The starting design was an antibody Fv directed against proteinase inhibitor I13, a protein from the Pentapetalae group of flowering plants.

Target sequence: MVGSSASVETETSPNATTRPRYPPCVSDFCTSPLCCAQGYKYQWPKLVGKSKQQAKAVIEKDNPLVRVVVLPPGAIGLGDFCCNRVYLYVDRNGKTISVPRVG

Starting design: VH: QVQLVQSGAEVKKPGASVKVSCRASGYISKGGVFSWVRQAPGQGLEWMGWINLRRGIADYSQKLQGRVTMTTDTSTNTVYMELRTLQSDDTAVYYCARDRSDDDDSSIFSHLAVWGQGTTVTVSS VL: DVVMTQSPLSLPVTLGQPASISCRSSQSFLHYDSDKAINWFQQGPGQSPRRLIYKVSNRSSGVPDRFSGSGSGTDFTLKISRVEAEDVGVYYCMQSLFKPITFGGGTKVEIK

The predicted pose of the binder on its target:
């Protein structure tokens, strides 16, 4: 149900918006990944254990409105919530250690 | 003009609690993430935790987990920090700091951009 | 916790001369393609801290261009190209990648 991206077209409706890829943070007043979805995937449970490179590629292919930000275990991140970002927590061996989610 | 204005100085006895407020004004972008940082007399800076004003979700330093509570009031753009079971070594200036100014680029590593004036808390028996 | 070790602890400087402050972390930040979690603060006498630098080398708004930051891995540096009277105070580095956020012990800059 995601509306078409208005890639290079000017907005043709006062309510139509496109979300830029992170940065900057775009919250769209959401507090949950589902609120951000716009018909795209917003969490990736099956990527736990996958390499950083593989996980990033899958995420950004599945959701063209997000950018992956890679963090180490225990990283604090930012406390904001962004519809255009996915934190990817990766251990020293380059493996994804938690479910990536929009946020 | 962007400002963080904190509540006034407090004198407390050991075992008491203190609640410090921090009101943000002049920001074009409302909300944000606010840290609390304290500084004991003649000492360096210690991060206590942060809270997302709009979400009301906090993350505390492990050292203070169980003694600190941070809360928000979105209608007044205010965050609060309460520290319980005070001891004399909790004597410090308590600062709030917003992670981003309105002038920052949108970086994930932009922290503690704008600071309040500080609130002196003295714990004495 | 990540320990941030600053040197020197005290830095007397002649007006108009350069100053350099070092900050070393107990853990490397290179693993995640970012040393960008390093920030620098100045605290003048009796004042609140003020952020000077974020993302290792980005100056905060209103910070003069005589301040610059650099570094990677475990080793980070703040430089003041020509010290002015208002530059006195204690300078802190800070890492914001690992919880808890931790500061260096401070470097007191004073005019000789």
């Amino acid at each position: 149900m995601v509306g078409s991206s208005a890639s290079v077209e000017t907005e043709t409706s006062p309510n139509a918006t496109t979300r830029p890829r992170y940065p900057p943070c775009v919250s769209d007043f959401c507090t949950s990944p589902l609120c951000c979805a716009q018909g795209y995937k917003y969490q990736w449970p099956k990527l736990v254990g996958k390499s950083k490179q593989q996980a990033k590629a899958v995420i950004e292919k599945d959701n063209p409105l997000v950018r992956v930000v890679v963090l180490p275990p225990g990283a604090i991140g930012l406390g904001d919530f962004c519809c255009n970002r996915v934190y990817l927590y990766v251990d020293r061996n380059g493996k994804t250690i938690s479910v990536p989610r929009v946020g | 003009q962007v400002q963080l204005v904190q509540s006034g100085a407090e004198v407390k006895k050991p075992g008491a609690s203190v609640k410090v407020s921090c009101r943000a004004s002049g920001y074009i972008s409302k909300g944000g993430v606010f840290s609390w940082v304290r500084q004991a007399p003649g000492q360096g800076l210690e991060w206590m935790g942060w809270i997302n004003l709009r979400r009301g979700i906090a993350d505390y330093s492990q050292k203070l987990q169980g003694r600190v509570t941070m809360t928000t009031d979105t209608s007044t753009n205010t965050v609060y920090m309460e520290l319980r079971t005070l001891q004399s070594d909790d004597t410090a200036v308590y600062y709030c700091a917003r992670d981003r100014s309105d002038d920052d680029d949108s970086s994930i590593f932009s922290h503690l951009a704008v600071w309040g004036q500080g609130t002196t808390v003295t714990v004495s028996s | 916790d990540v320990v941030m070790t600053q040197s020197p602890l005290s830095l007397p400087v002649t007006l108009g001369q350069p100053a350099s402050i070092s900050c070393r972390s107990s853990q490397s930040f290179l693993h995640y393609d970012s040393d960008k979690a390093i920030n620098w603060f100045q605290q003048g006498p009796g004042q609140s801290p003020r952020r000077l630098i974020y993302k290792v080398s980005n100056r905060s708004s209103g910070v003069p261009d005589r301040f610059s930051g650099s570094g990677s891995g475990t080793d980070f540096t703040l430089k003041i190209s020509r010290v002015e009277a208002e530059d006195v105070g204690v300078y802190y580095c800070m890492q914001s990648l690992f919880k808890p956020i931790t500061f260096g012990g401070g470097t007191k800059v004073e005019i000789k």

The heavy and light chains are each numbered sequentially here, without an antibody numbering scheme. All structures and effects came from computer modelling, and none was measured.

The Fv sat mainly on the target loop running from Pro72 to Phe81. Heavy Trp47 and Trp50 joined light Lys99 and Ile101 around target Ile76, while light Leu97 and Lys99 formed backbone hydrogen bonds with the loop. Light Tyr32 lay across target Val70, Leu71, Pro72 and Val90, and heavy CDR3 reached target Tyr22, Pro24 and Leu78. Each mutant was compared with the best design so far, called the template.

The first mutant had tryptophan in place of light Asp33, phenylalanine in place of light Lys99 and tryptophan in place of light Ile101; the predicted effect was severely detrimental. No reliable pose emerged. Asp33 had made no steady contact, but Lys99 and Ile101 had both touched target Ile76, where large rings may have caused crowding.

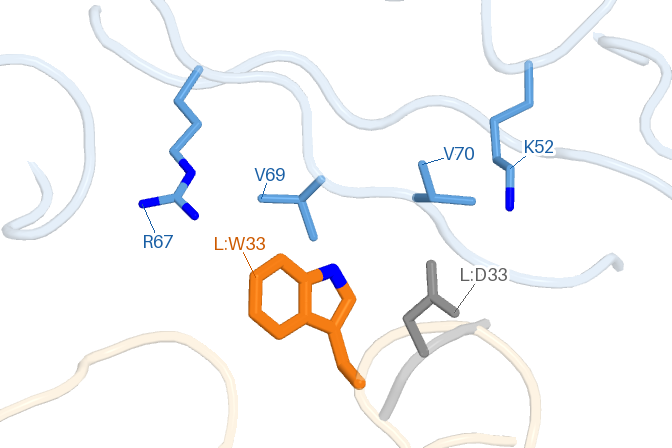
Tryptophan in place of light Asp33, overlaid on the template's pose near target Lys52, Arg67, Val69 and Val70, with the old side chain gray, the new one orange and the target blue. Each close-up shows one of several predicted models, with close polar atoms joined by dashes; some don't hold up in repeat predictions, and the text doesn't count them.

Tyrosine in place of heavy Arg55, asparagine in place of light Asp33 and glutamine in place of light Ile101 together seemed highly unfavorable to predicted binding. The complex could not be placed with confidence. Arg55 had rested on target Phe81 and Ile101 on target Ile76. A polar amide would suit that isoleucine poorly, though no swap could be singled out.

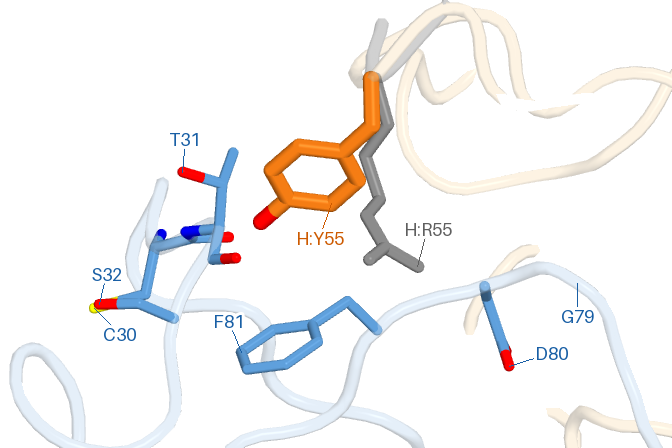
Tyrosine in place of heavy Arg55, overlaid on the template's pose near target Gly79, Asp80 and Phe81.

Carrying arginine in place of heavy Ser106 and leucine in place of heavy Ile108, the Fv was predicted to bind much like the template. The pose shifted. Arg106 reached target Pro23 as well as Pro24, and Leu108 traded target Leu78 for Val69 while adding a hydrogen bond to Tyr22. Light His31 gained a hydrogen bond to target Lys52, but light Leu97 left target Ala75. Gains and losses apparently balanced, and neither swap was kept.

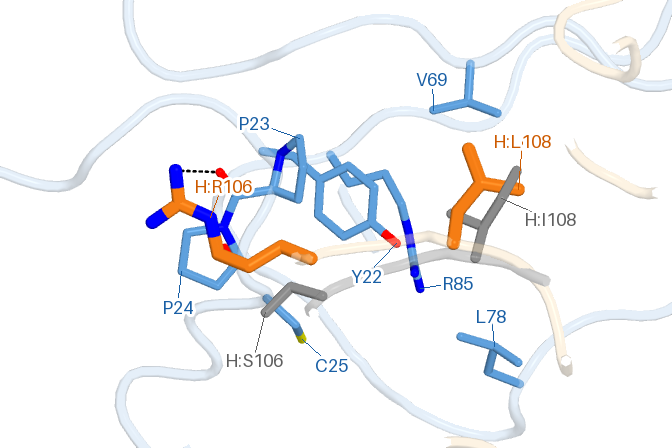
Arginine in place of heavy Ser106 and leucine in place of heavy Ile108, with target Tyr22, Pro23, Pro24, Val69 and Leu78.

With methionine in place of light Tyr32, glutamine in place of light Lys99 and phenylalanine in place of light Ile101, modelled binding appeared greatly diminished. No dependable pose remained. The swaps altered both the ring covering target Val70 to Pro72 and the surroundings of target Ile76, so either site could have been responsible.

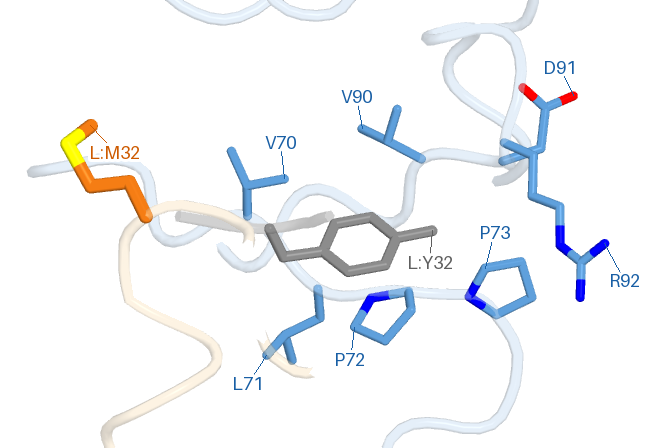
Methionine in place of light Tyr32, overlaid on the template's pose near target Val70, Leu71, Pro72 and Val90.

Leucine in place of light Ile38 was evaluated alone; the computed effect was beneficial, and this mutant became the template. Neither side chain touched the target steadily, so the effect was presumably indirect, perhaps through the seating of light CDR1. The pose shifted and light Leu97 lost target Ala75. In the new template, light Asp33 lay against target Val69 and hydrogen-bonded to the backbone of Val70.

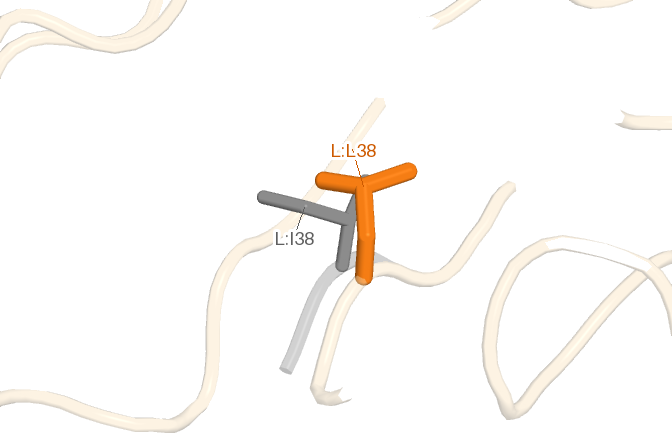
Leucine in place of light Ile38, with no target residue near enough to be drawn.

It seemed that glutamate in place of heavy Arg55, aspartate in place of heavy Ser106 and glycine in place of light Leu97 were strongly unfavorable to modelled binding. The pose became uncertain. Arg55 had hydrogen-bonded to the backbone of target Gly79, and glutamate could not serve as a donor. Ser106 had only grazed the target, whereas Leu97 had covered target Pro72, which glycine, lacking a side chain, would probably leave exposed.

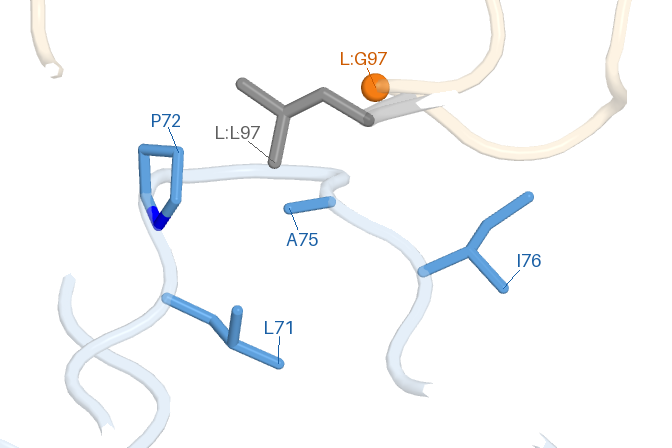
Glycine in place of light Leu97, with target Leu71, Pro72, Ala75 and Ile76.

Bearing methionine in place of light Ser34, proline in place of light Leu97 and serine in place of light Phe98, the Fv was expected to bind far worse than the template. It found no convincing pose. Ser34 had been peripheral, but the other swaps removed two hydrophobic partners of target Pro72. Proline may also have distorted the backbone that bonded to target Ile76.

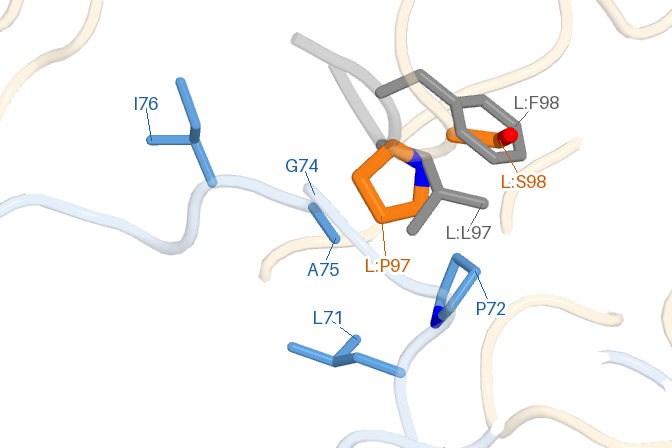
Proline in place of light Leu97 and serine in place of light Phe98, with target Pro72, Gly74, Ala75 and Ile76.

In the presence of threonine in place of heavy Val33 and glutamate in place of light Asp33, predicted binding appeared unaffected. Thr33 merely brushed target Gly79, where valine had packed. Glu33 kept the negative charge but lost the hydrogen bonds to target Val70, only skimming that strand and Lys56. The contacts did not explain why these losses cost so little, and the template was retained.

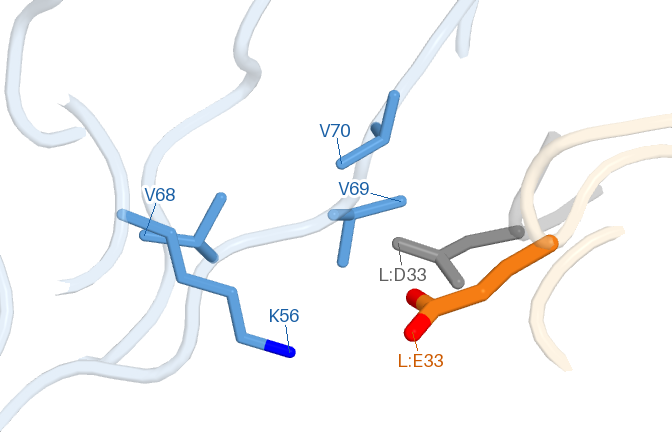
Glutamate in place of light Asp33, with target Lys56, Val68, Val69 and Val70.

Another mutant combined isoleucine in place of heavy Ser110, threonine in place of light Val56 and tryptophan in place of light Phe98; the predicted effect was beneficial, and all three were carried forward. Ile110 settled against target Leu78, which serine had scarcely reached, and Trp98 offered target Pro72 a broader ring. Light residue 56 made no steady contact in either form. Greater hydrophobic burial was a plausible cause, though the credit could not be divided.

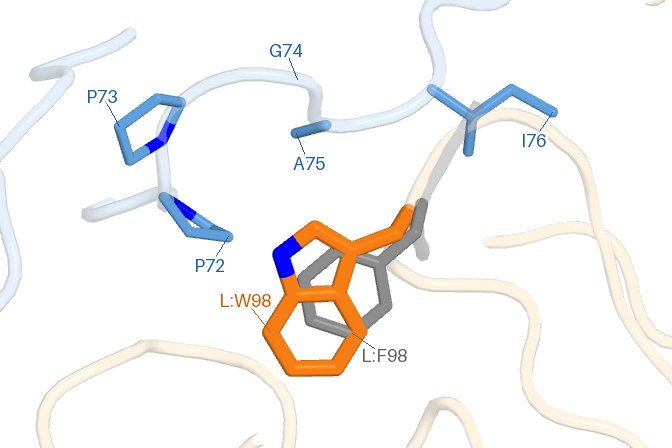
Tryptophan in place of light Phe98, with target Pro72, Pro73, Gly74, Ala75 and Ile76.

Leucine in place of heavy Ile108, paired with glycine in place of light Lys36, seemed favorable to computed binding, and both entered the template. Leu108 kept the isoleucine's contacts with target Tyr22 and Val69 but gave up Pro23. Light residue 36 had no steady partner before or after, so these contacts did not account for the gain. Glycine may have let light CDR1 settle differently, but it was not tested alone.

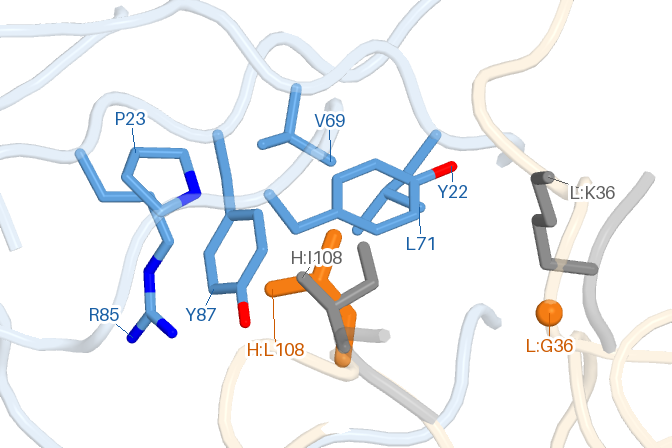
Leucine in place of heavy Ile108 and glycine in place of light Lys36, with target Tyr22, Pro23, Val69 and Leu71.

Carrying phenylalanine in place of light Tyr32 and tryptophan in place of light Leu97, the Fv was predicted to bind much worse than the template. No trustworthy pose was obtained. Both original residues had touched target Pro72. Tryptophan may have been too bulky where Leu97 bonded to the backbone of target Ile76, or the tyrosine hydroxyl may have mattered.

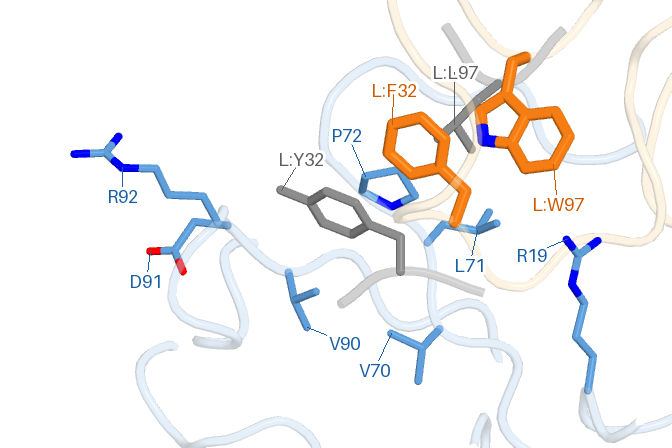
Phenylalanine in place of light Tyr32 and tryptophan in place of light Leu97, with target Val70, Leu71, Pro72 and Val90.

With glutamate in place of heavy Gly32, modelled binding appeared unchanged. Neither residue made steady contact with the target, which probably explained why a larger, charged side chain was tolerated. The swap was not adopted.

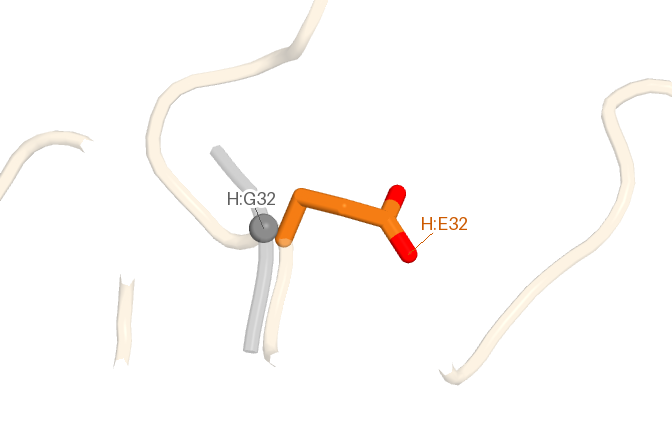
Glutamate in place of heavy Gly32, with no target residue within drawing range.

A further mutant had tyrosine in place of heavy Trp50, glutamate in place of light Asp33 and arginine in place of light Ser34; the computed effect was detrimental. In a shifted pose, Tyr50 added hydrogen bonds to the target backbone at Leu78 and Gly79 but no longer packed against Gly79. Glu33 formed a salt bridge with target Lys56, abandoning the aspartate's bridge to Arg21 and its hydrogen bonds to Val70. Arg34 met target Val69 and Leu71, while heavy Phe109 lost Leu71. The new contacts apparently did not repay the old ones.

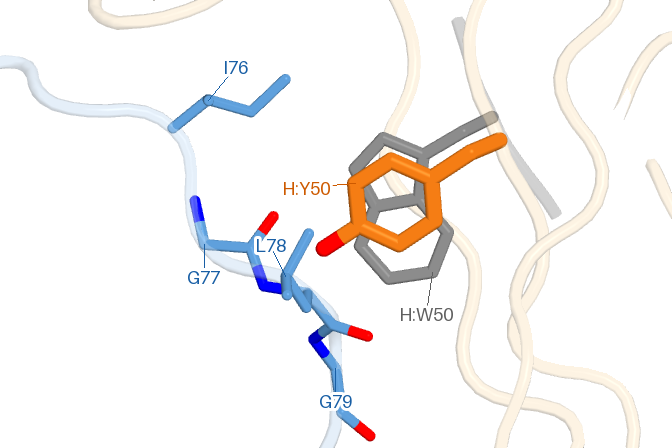
Tyrosine in place of heavy Trp50, with target Ile76, Gly77, Leu78 and Gly79.

Threonine in place of heavy Ile57, aspartate in place of heavy Leu108 and glycine in place of light Ser34 seemed very unfavorable to predicted binding. Residues 57 and 34 had made little or no contact. Asp108 stayed against target Tyr22 and Val69 and gained salt bridges to Arg67 and Arg85, but the pose moved, and heavy Trp50 and Arg55 lost their hydrogen bonds to the target loop. Those losses, and the cost of putting a charge on a hydrophobic patch, may have outweighed the bridges.

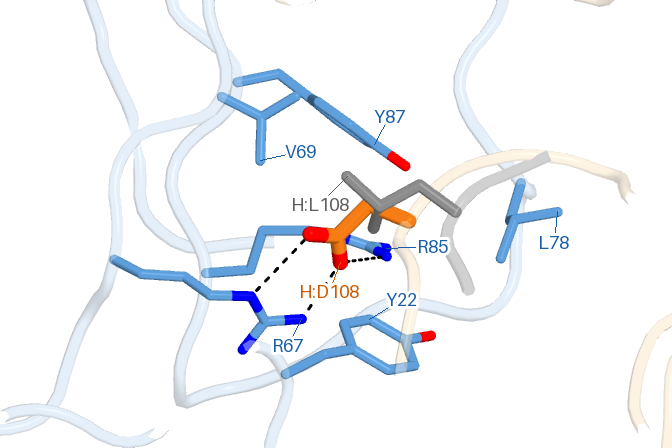
Aspartate in place of heavy Leu108, with target Tyr22, Arg67, Val69, Arg85 and Tyr87.

With methionine in place of light Gly36 and leucine in place of light Trp98, the Fv was expected to bind far more weakly than the template. Met36 newly touched target Tyr22, and Leu98 contacted Gly74 as well as Pro72, yet the pose shifted. The added contacts did not explain the decline. Proline often stacks well against aromatic rings, so losing the tryptophan may have hurt, as may crowding by the methionine.

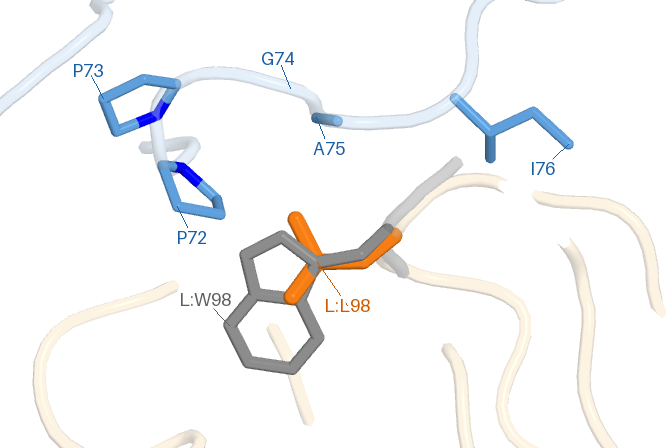
Leucine in place of light Trp98, with target Pro72, Pro73, Gly74, Ala75 and Ile76.

In the presence of methionine in place of light Asp33, computed binding appeared sharply diminished, and no reliable pose survived. Aspartate had formed a salt bridge with target Arg21, touched Tyr22 and Val69, and hydrogen-bonded to the Val70 backbone. Since glutamate had once been tolerated here, while every mutant with a neutral residue had fared badly, the negative charge was probably important.

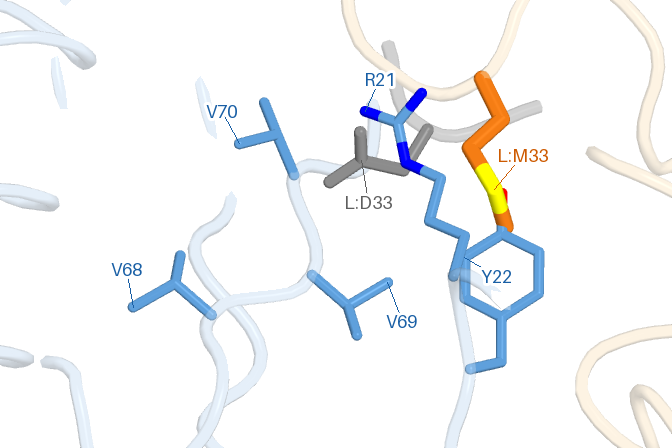
Methionine in place of light Asp33, overlaid on the template's pose near target Arg21, Tyr22, Val69 and Val70.

The best design overall therefore carried heavy Leu108 and Ile110 with light Gly36, Leu38, Thr56 and Trp98. It was predicted to bind far better than the starting Fv, with a confidently modelled interface.

Final design: VH: QVQLVQSGAEVKKPGASVKVSCRASGYISKGGVFSWVRQAPGQGLEWMGWINLRRGIADYSQKLQGRVTMTTDTSTNTVYMELRTLQSDDTAVYYCARDRSDDDDSSLFIHLAVWGQGTTVTVSS VL: DVVMTQSPLSLPVTLGQPASISCRSSQSFLHYDSDGALNWFQQGPGQSPRRLIYKTSNRSSGVPDRFSGSGSGTDFTLKISRVEAEDVGVYYCMQSLWKPITFGGGTKVEIK

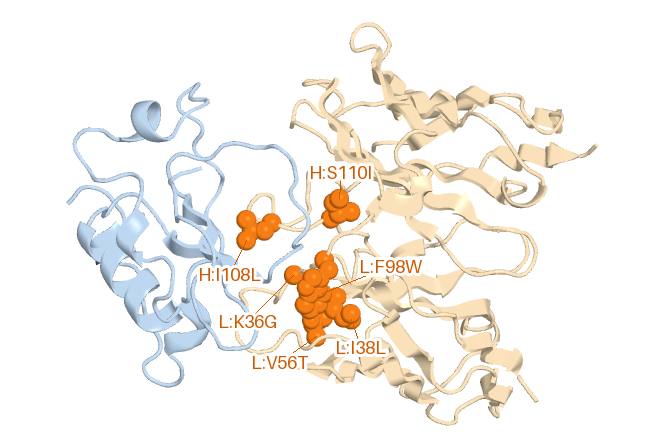
The final complex, with the target pale blue, the Fv pale orange and the side chains that differ from the start as orange spheres.

For this target, the predictions favored hydrophobic cover of the exposed loop, anchored by hydrogen bonds to its backbone. Target Ile76 was enclosed by heavy Trp47 and Trp50 and light Lys99 and Ile101. Target Pro72 was best served by light Tyr32, Leu97 and an aromatic ring at light 98. Aliphatic side chains at heavy 108 and 110 suited target Tyr22, Val69 and Leu78, with heavy Phe109 on Leu71. Light Leu97 and Lys99 and heavy Trp50 and Arg55 supplied the backbone anchors. At the edge, the models favored an acid at light 33, preferably aspartate, which joined light Asp35 at target Arg21. Leucine at light 38 helped without steady contact.

The predictions disfavored a neutral residue at light 33. Less certainly, because the swaps came in groups, they disfavored replacing light Tyr32, Leu97, Lys99 or Ile101 or heavy Arg55, removing the ring at light 98, or placing an acid at heavy 108, even when it gained salt bridges.